Student: The target is a ferrous iron transporter FeoA-like domain-containing protein from Hyphomicrobiaceae: MSAGGLPLAMAGTDERVKVVAVSGDQNDQRRLFDLGIVVGKELTVTQRQTDGRMVVALGDLRLALGVGVTRKILVVPVSDVETR

The starting nanobody is: QVQLQESGGGLVQAGGSLRLSCAASGTIDSVLFSGWYRQAPGKEREFVAAIRGSERTAYADSVKGRFTISRDNAKNTVYLQMNSLKPEDTAVYYCAVYARDRRTGEFDLYWGQGTQVTVSS

In silico complex, binder last:
């Protein structure tokens, strides 16, 4: 089943999201895999530009992502029931 | 249960317009986003457009400037206005809603059954 989701570029600052799909050619997918951006991974958007460029957090790691990348990563917002 | 009903598909000549609708019903709660996706024969389902909040929208590059997503919260309905249609827009169009089911309290992605759009040259 193809995953739905919304482009990472639509995520807001400080929003936690989960990757549900990564599109693009094999080179794009290889690059994202090497960065640790795979289906099931949770990211937090720490900075965003109006054009869709972003900085995301993967644990302690910060990654700068260009517009071409943030449009190819589909995500869903994460609801955290354990925060209480 | 959550159900989505798409409508508005059909056959249209290139350059024409169609308006798709997707009405959500059932035990739906807390809609976080809605979107349209399409699948042409032999291809993977691809992102077309999404809306979250009142007017935060995104579009695939191939449809930007021609398609407009909108939402009527009172009717719990999402629309896709498709203008300047091209033969390459031919596909089954699916709506999806990422929402909480009131019965389970869990978020999930719900899909409609799809509506065929065919654009002849």
């Amino acid at each position: 089943m193809s995953a739905g989701g919304l482009p990472l570029a639509m995520a807001g600052t400080d929003e936690r999201v989960k990757v549900v799909a990564v599109s693009g050619d094999q080179n794009d997918q290889r690059r994202l895999f090497d960065l640790g951006i795979v289906v099931g991974k949770e990211l937090t958007v720490t900075q965003r530009q109006t054009d869709g460029r972003m900085v995301v957090a993967l644990g302690d790691l910060r990654l700068a992502l260009g517009v071409g990348v943030t449009r190819k990563i589909l995500v869903v917002p994460v609801s955290d029931v354990e925060t209480r | 249960q959550v159900q989505l009903q798409e409508s508005g598909g059909g056959l249209v000549q290139a350059g024409g317009s169609l308006r798709l609708s997707c009405a959500a019903s059932g035990t739906i709660d807390s809609v976080l986003f809605s979107g349209w996706y399409r699948q042409a024969p032999g291809k993977e389902r691809e992102f077309v457009a999404a809306i979250r909040g009142s007017e935060r929208t995104a579009y695939a590059d191939s449809v930007k400037g021609r398609f407009t997503i909108s939402r009527d919260n009172a009717k719990n309905t999402v629309y896709l206005q498709m203008n300047s249609l091209k033969p390459e827009d031919t596909a089954v169009y699916y709506c999806a809603v990422y929402a909480r089911d009131r019965r389970t309290g869990e978020f999930d992605l719900y899909w409609g059954q799809g509506t065929q759009v065919t654009v002849s040259s």

How does it sit on the target?

Tutor: Numbering is sequential along each chain, with no antibody scheme. The binder's CDR2 gathers around the target's helical M10, with R52 also reaching target E15. F33 in CDR1 and Y98 in CDR3 cover the target's strand residues V76 and P77, while the framework lies along its N-terminal loop. All structures and effects here are computed predictions, unconfirmed by experiment.

Student: What does R52→P do in the binder's CDR2?

Tutor: It is expected to reduce affinity greatly. Arginine lies against target L6 and M10, hydrogen-bonds to the M10 backbone and forms a salt bridge with E15. Proline can supply neither polar link, which may be why the mutant cannot be placed reliably.

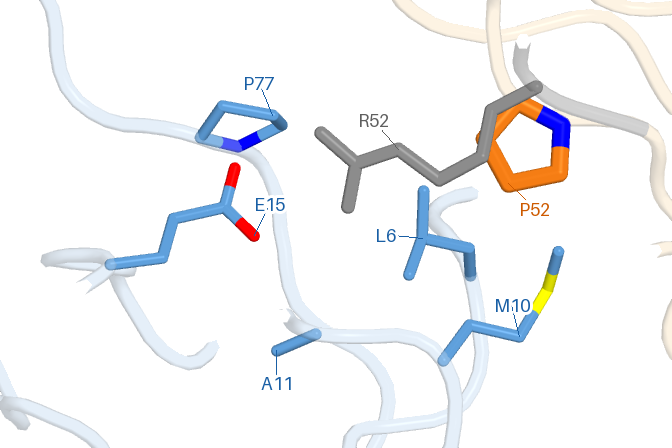
R52→P overlaid on the reference pose, with the old side chain gray, the new one orange and target L6, M10 and E15 blue. These views use one predicted model apiece and draw its polar contacts as dashes; the description keeps to bonds found in a majority of the models.

Student: And L32→I in CDR1, with I51→V and R52→I?

Tutor: The calculation strongly disfavors them, leaving the binding mode uncertain. L32 touches target P77, and I51 grazes target M10. Their replacements are conservative, so losing arginine's polar links is the natural suspect, though it is not isolated.

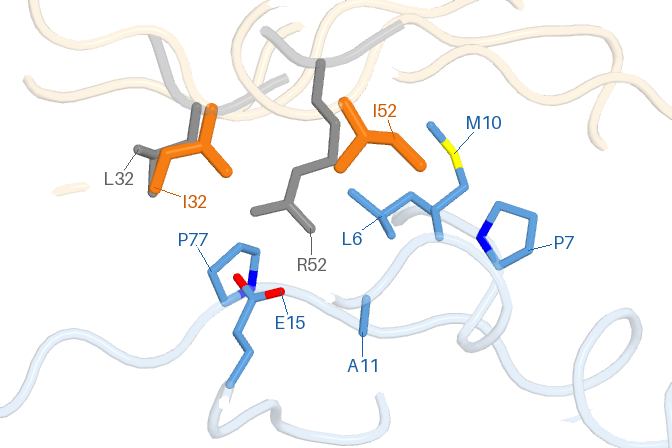
R52→I and L32→I overlaid near target M10, E15 and P77.

Student: What about I51→F alone?

Tutor: Predicted binding is much reduced, with no dependable placement. Isoleucine's marginal contact with target M10 does not explain this; perhaps the bulky ring distorts CDR2.

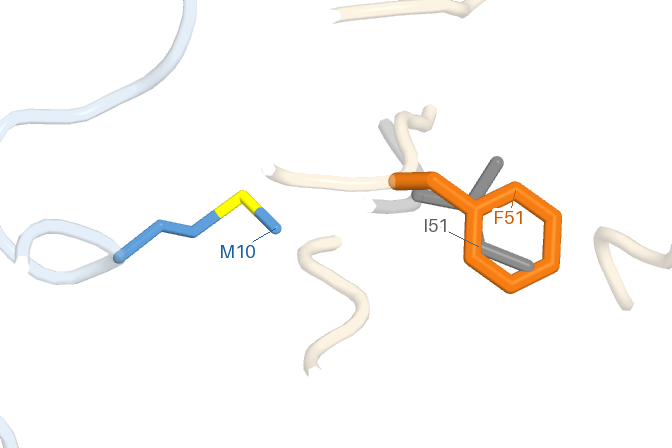
I51→F overlaid near target M10.

Student: How do A50→G, R52→D and A58→V fare?

Tutor: They are heavily disfavored, and no clear complex emerges. All three original CDR2 residues touch target M10. The mutant reshapes that cradle and would put a negative charge near target E15, either of which could hurt.

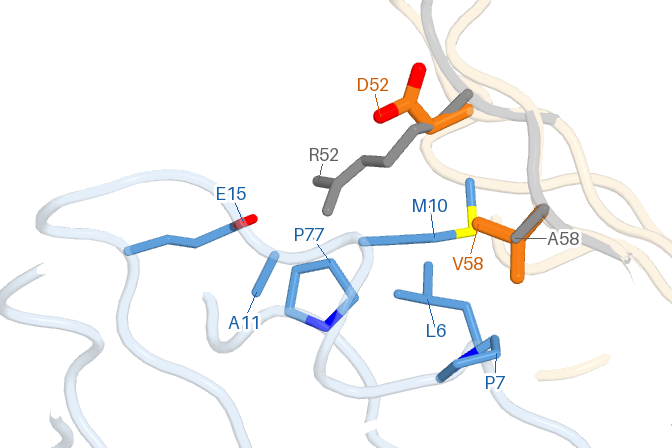
R52→D and A58→V overlaid near target P7, M10 and E15.

Student: What of F33→L and R52→P, with L109→Y in CDR3?

Tutor: Expected affinity falls sharply, and the pose is unresolved. In the reference, F33 nestles among target G5, L6, V76 and P77, and L109 meets target G4. Since the proline alone is so damaging, we learn little about the other two.

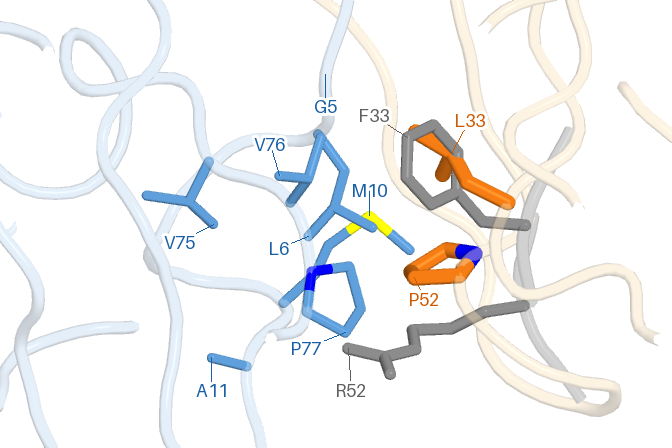
F33→L and R52→P overlaid near target L6, M10, V76 and P77.

Student: What happens with A58→G?

Tutor: It is expected to enhance affinity, and this mutant becomes the reference. Alanine's methyl presses on target M10, whereas glycine only brushes it. Removing the methyl may let the methionine settle more comfortably against CDR2.

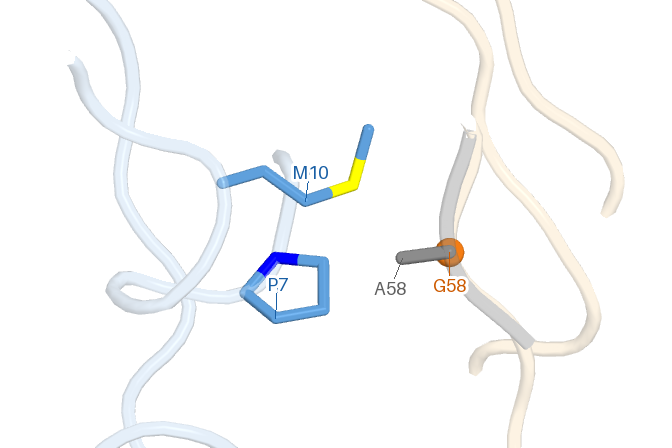
A58→G beside target P7 and M10.

Student: And D108→G in CDR3?

Tutor: Predicted binding is essentially unchanged, so the reference keeps aspartate. Neither residue engages the target consistently. Binder R56 loses a hydrogen bond to the backbone of target A11, apparently at little cost.

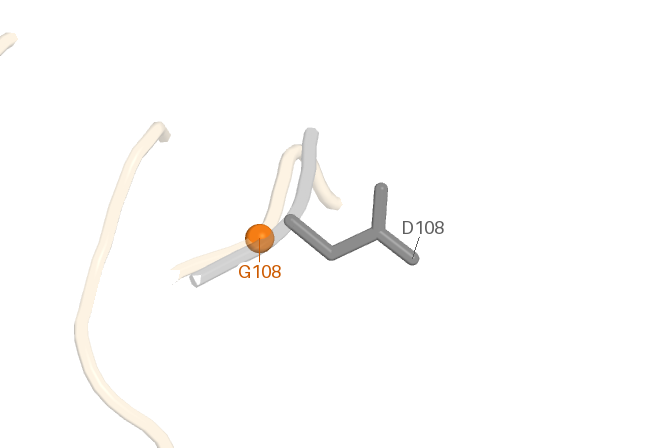
D108→G, with no target residue close enough to draw.

Student: What do I51→N, R52→V and Y98→L do together?

Tutor: They greatly reduce predicted binding, and no trustworthy pose remains. Besides giving up the arginine, the mutant loses a tyrosine that covers target V76 and P77 and hydrogen-bonds to the P77 backbone. Position 51 also turns polar, and the effects cannot be separated.

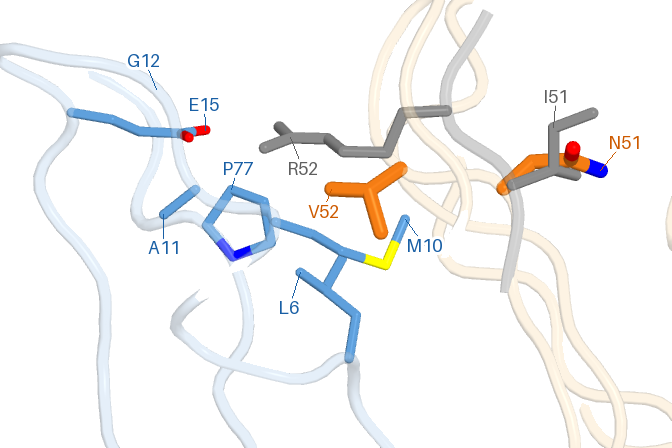
R52→V and I51→N overlaid near target L6, M10 and E15.

Student: How about D29→S and S30→R in CDR1, with L109→M?

Tutor: The calculation favors this set, and all three join the reference. Position 29 stays out of steady contact, but position 30, previously unengaged, gains a salt bridge with D80 in a target loop. M109 skims target A3, G4 and G5, where leucine rested on G4, and binder R56 loses its bond to target A11. The new charge pair plausibly helps, though no mutation is tested alone.

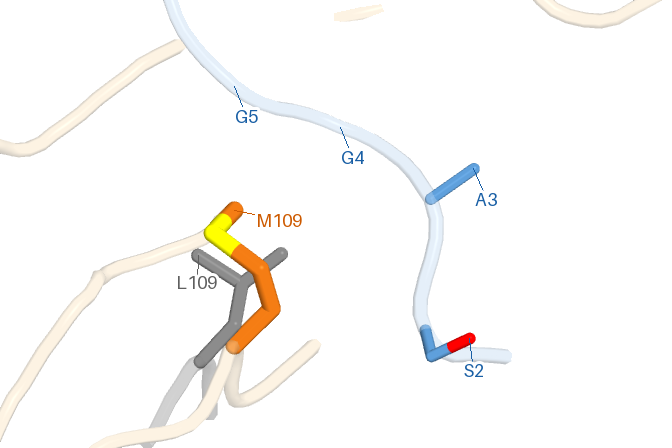
L109→M beside target A3, G4 and G5.

Student: What does G58→V do?

Tutor: It is expected to reduce affinity sharply. Valine makes fuller contact with target P7 and M10, yet binder A50 loses M10 and binder F47 loses target L74. The branched side chain seems to wedge its neighbors off the surface.

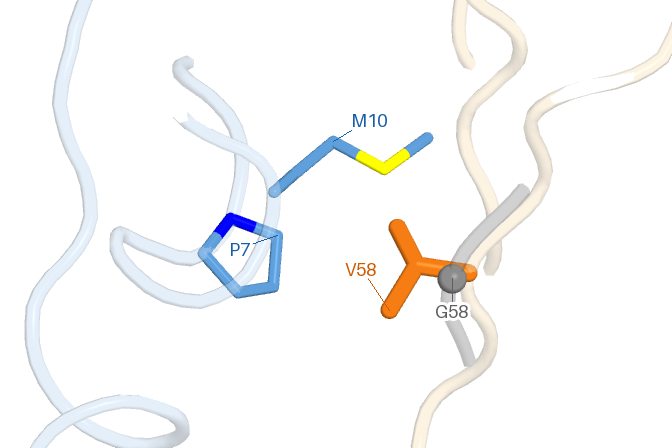
G58→V beside target P7 and M10.

Student: And L32→S, R52→L and R56→V?

Tutor: Predicted binding is reduced. Serine loses target D80 and hardly reaches P77. Leucine keeps only target L6, without the links to M10 and E15. Valine, in CDR2, gives up R56's hydrogen bonds to the backbones of target M10 and R84. Any of these losses could contribute.

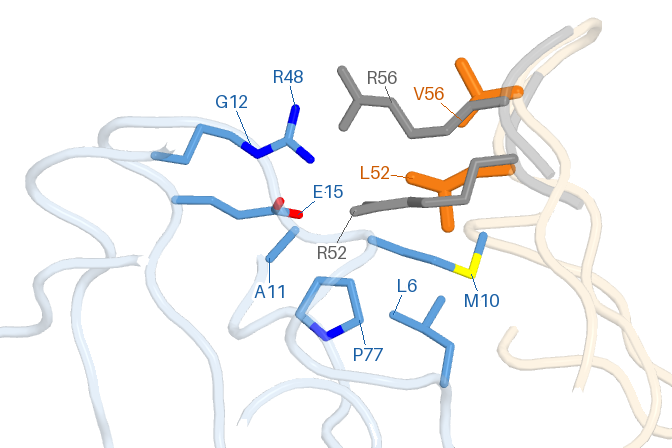
R52→L and R56→V near target L6, M10, E15 and R48.

Student: What about L32→R by itself?

Tutor: Expected affinity is about the same, and leucine stays. Arginine drops the contact with target D80, forming no salt bridge, but still leans on P77. Its aliphatic stem may stand in for leucine.

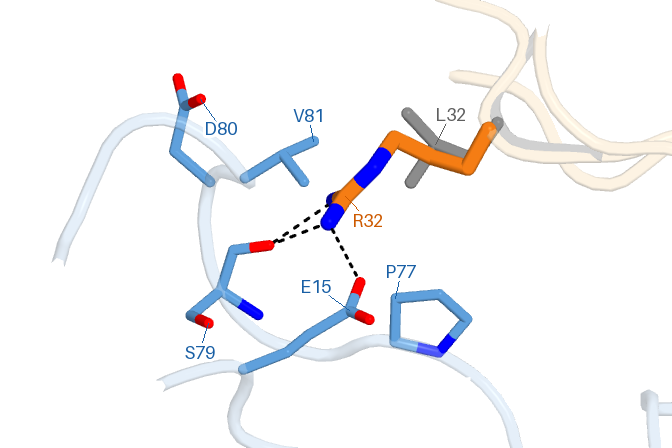
L32→R near target P77, S79 and D80.

Student: How does R52→H fare?

Tutor: It is disfavored by the calculation. Histidine still touches target L6 and M10 and hydrogen-bonds to E15, but the salt bridge and the bond to the M10 backbone disappear. Framework contacts with target M1 and L74 go too. Arginine's combination of reach and charge probably matters.

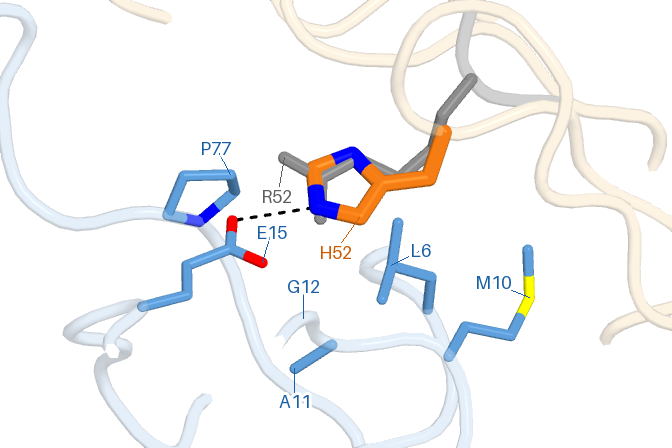
R52→H beside target L6, M10 and E15.

Student: What follows from R30→E, with Y98→V and F107→Y in CDR3?

Tutor: Predicted binding drops a long way. Glutamate forfeits the salt bridge with target D80, and valine touches target P77 without bonding to its backbone. The ring at 107 moves from target D80 to P77, V78 and S79, while binder F33 loses V76 and P77. The grip on this strand appears to loosen, though no single mutation can be blamed.

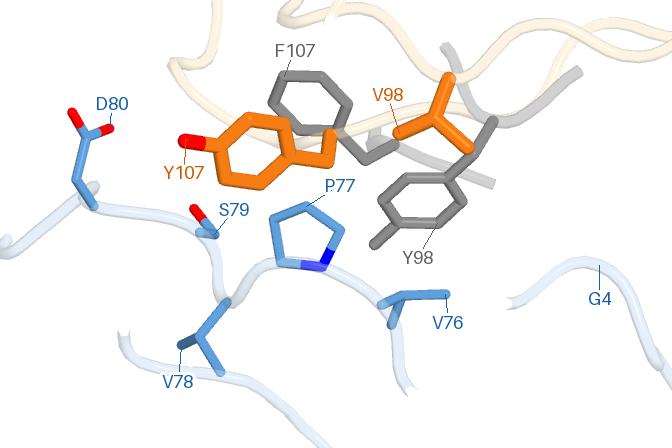
F107→Y and Y98→V near target V76, P77, V78 and S79.

Student: And R56→K, G58→L and F107→S?

Tutor: That combination is strongly disfavored. Lysine loses arginine's backbone hydrogen bonds while remaining near the positive target R48. Serine leaves target D80 and just grazes S79, and binder L32 slips off target P77. Leucine at 58 presses on target P7 and M10, possibly crowding them as valine seems to.

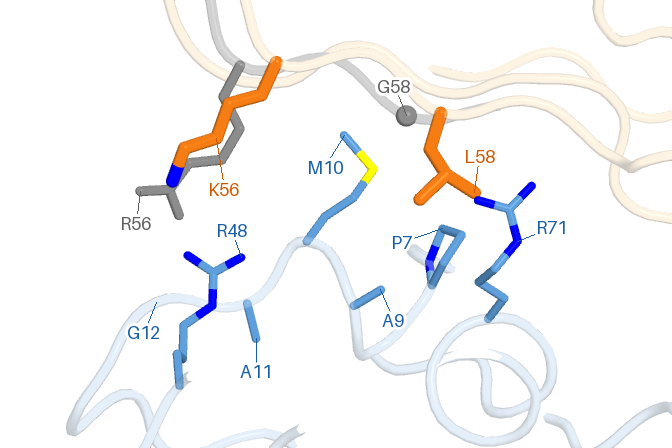
R56→K and G58→L near target P7, M10 and R48.

Student: What about R30→N, F33→D and R56→L?

Tutor: They are expected to reduce affinity greatly, and the binder finds no convincing position. The arginines that hold target D80 and the M10 and R84 backbones are gone. Aspartate would also put a charge in F33's nonpolar niche, which is probably costly.

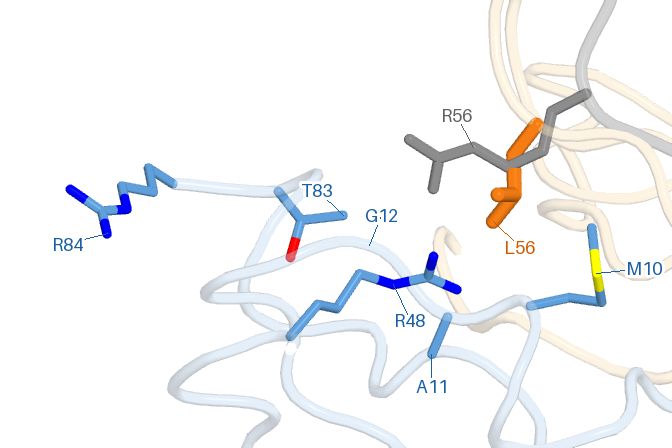
R56→L near target M10, R48 and R84.

Student: How do F33→S, A50→V and R52→K turn out?

Tutor: Predicted binding is far weaker, with no reliable new contacts to inspect. Serine removes the ring lying between target L6 and P77, and valine adds bulk by target M10. Lysine preserves the charge at 52, but that is not enough in this company.

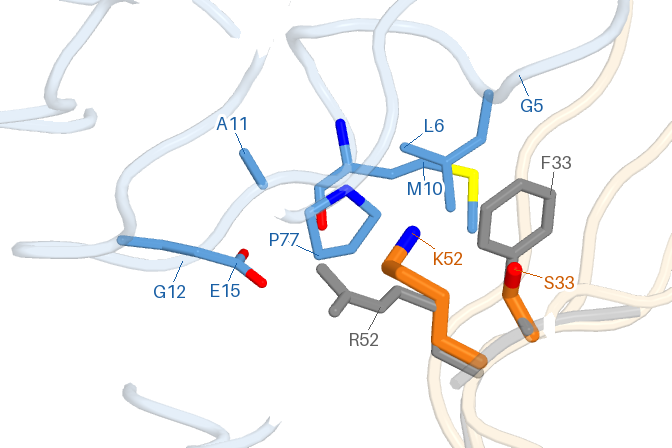
R52→K and F33→S overlaid near target L6, M10, E15 and P77.

Student: What does G58→S do?

Tutor: It reduces expected affinity. Serine, like glycine, scarcely meets target M10, so the local contacts do not explain it, although binder R45 and W111 both lose target M1. Even a small side chain here may shift how the binder sits.

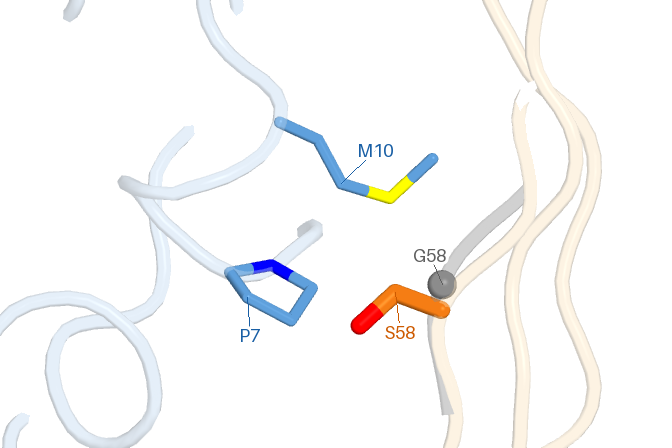
G58→S beside target P7 and M10.

Student: And F107→V?

Tutor: Predicted binding is roughly unchanged, so phenylalanine stays. Valine gives up the ring's contact with target D80, and binder W111 loses target M1, suggesting that neither contact contributes much.

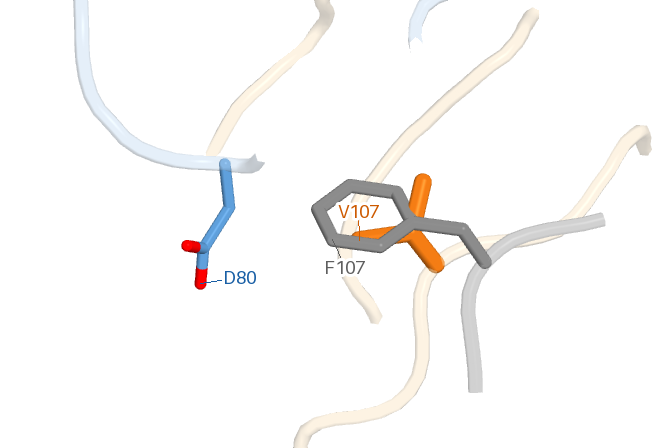
F107→V near target D80.

Student: Which design comes out best overall?

Tutor: The one carrying D29→S, S30→R, A58→G and L109→M. Its predicted binding is much improved over the start, and its interface is modelled with confidence: QVQLQESGGGLVQAGGSLRLSCAASGTISRVLFSGWYRQAPGKEREFVAAIRGSERTGYADSVKGRFTISRDNAKNTVYLQMNSLKPEDTAVYYCAVYARDRRTGEFDMYWGQGTQVTVSS

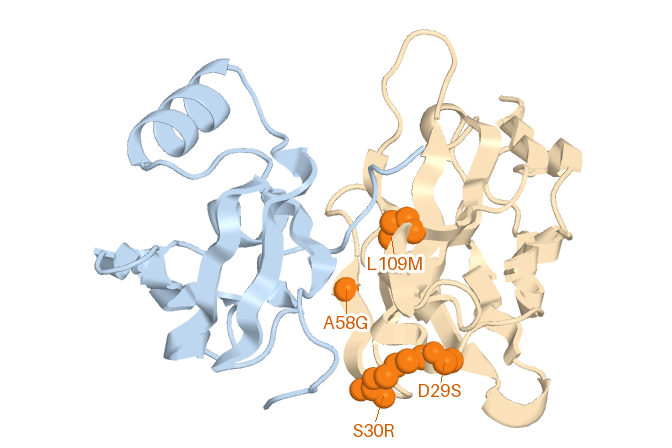
The whole final complex, with the target pale blue, the binder pale orange and the side chains that differ from the start as orange spheres.

Student: So what does this target want from a binder?

Tutor: Around target M10, the predictions favor polar anchoring and room for the methionine. Binder position 52 does best as arginine, which reaches both the M10 backbone and E15, and position 58 as glycine. Along target V76 and P77 they favor the aromatic F33 and Y98, while R30 pairs with target D80 and R56 bonds to the target backbone, although the evidence for these four comes from combined mutations. The framework's Y37, F47 and W111 line the target's N-terminal loop, and its D61 pairs with target R71, but none is varied.

Binder positions 32, 107 and 108 tolerate the single mutations tried. The predictions argue against replacing R52, putting phenylalanine at 51, or adding a side chain at 58, where extra contact can come at the expense of the surrounding fit.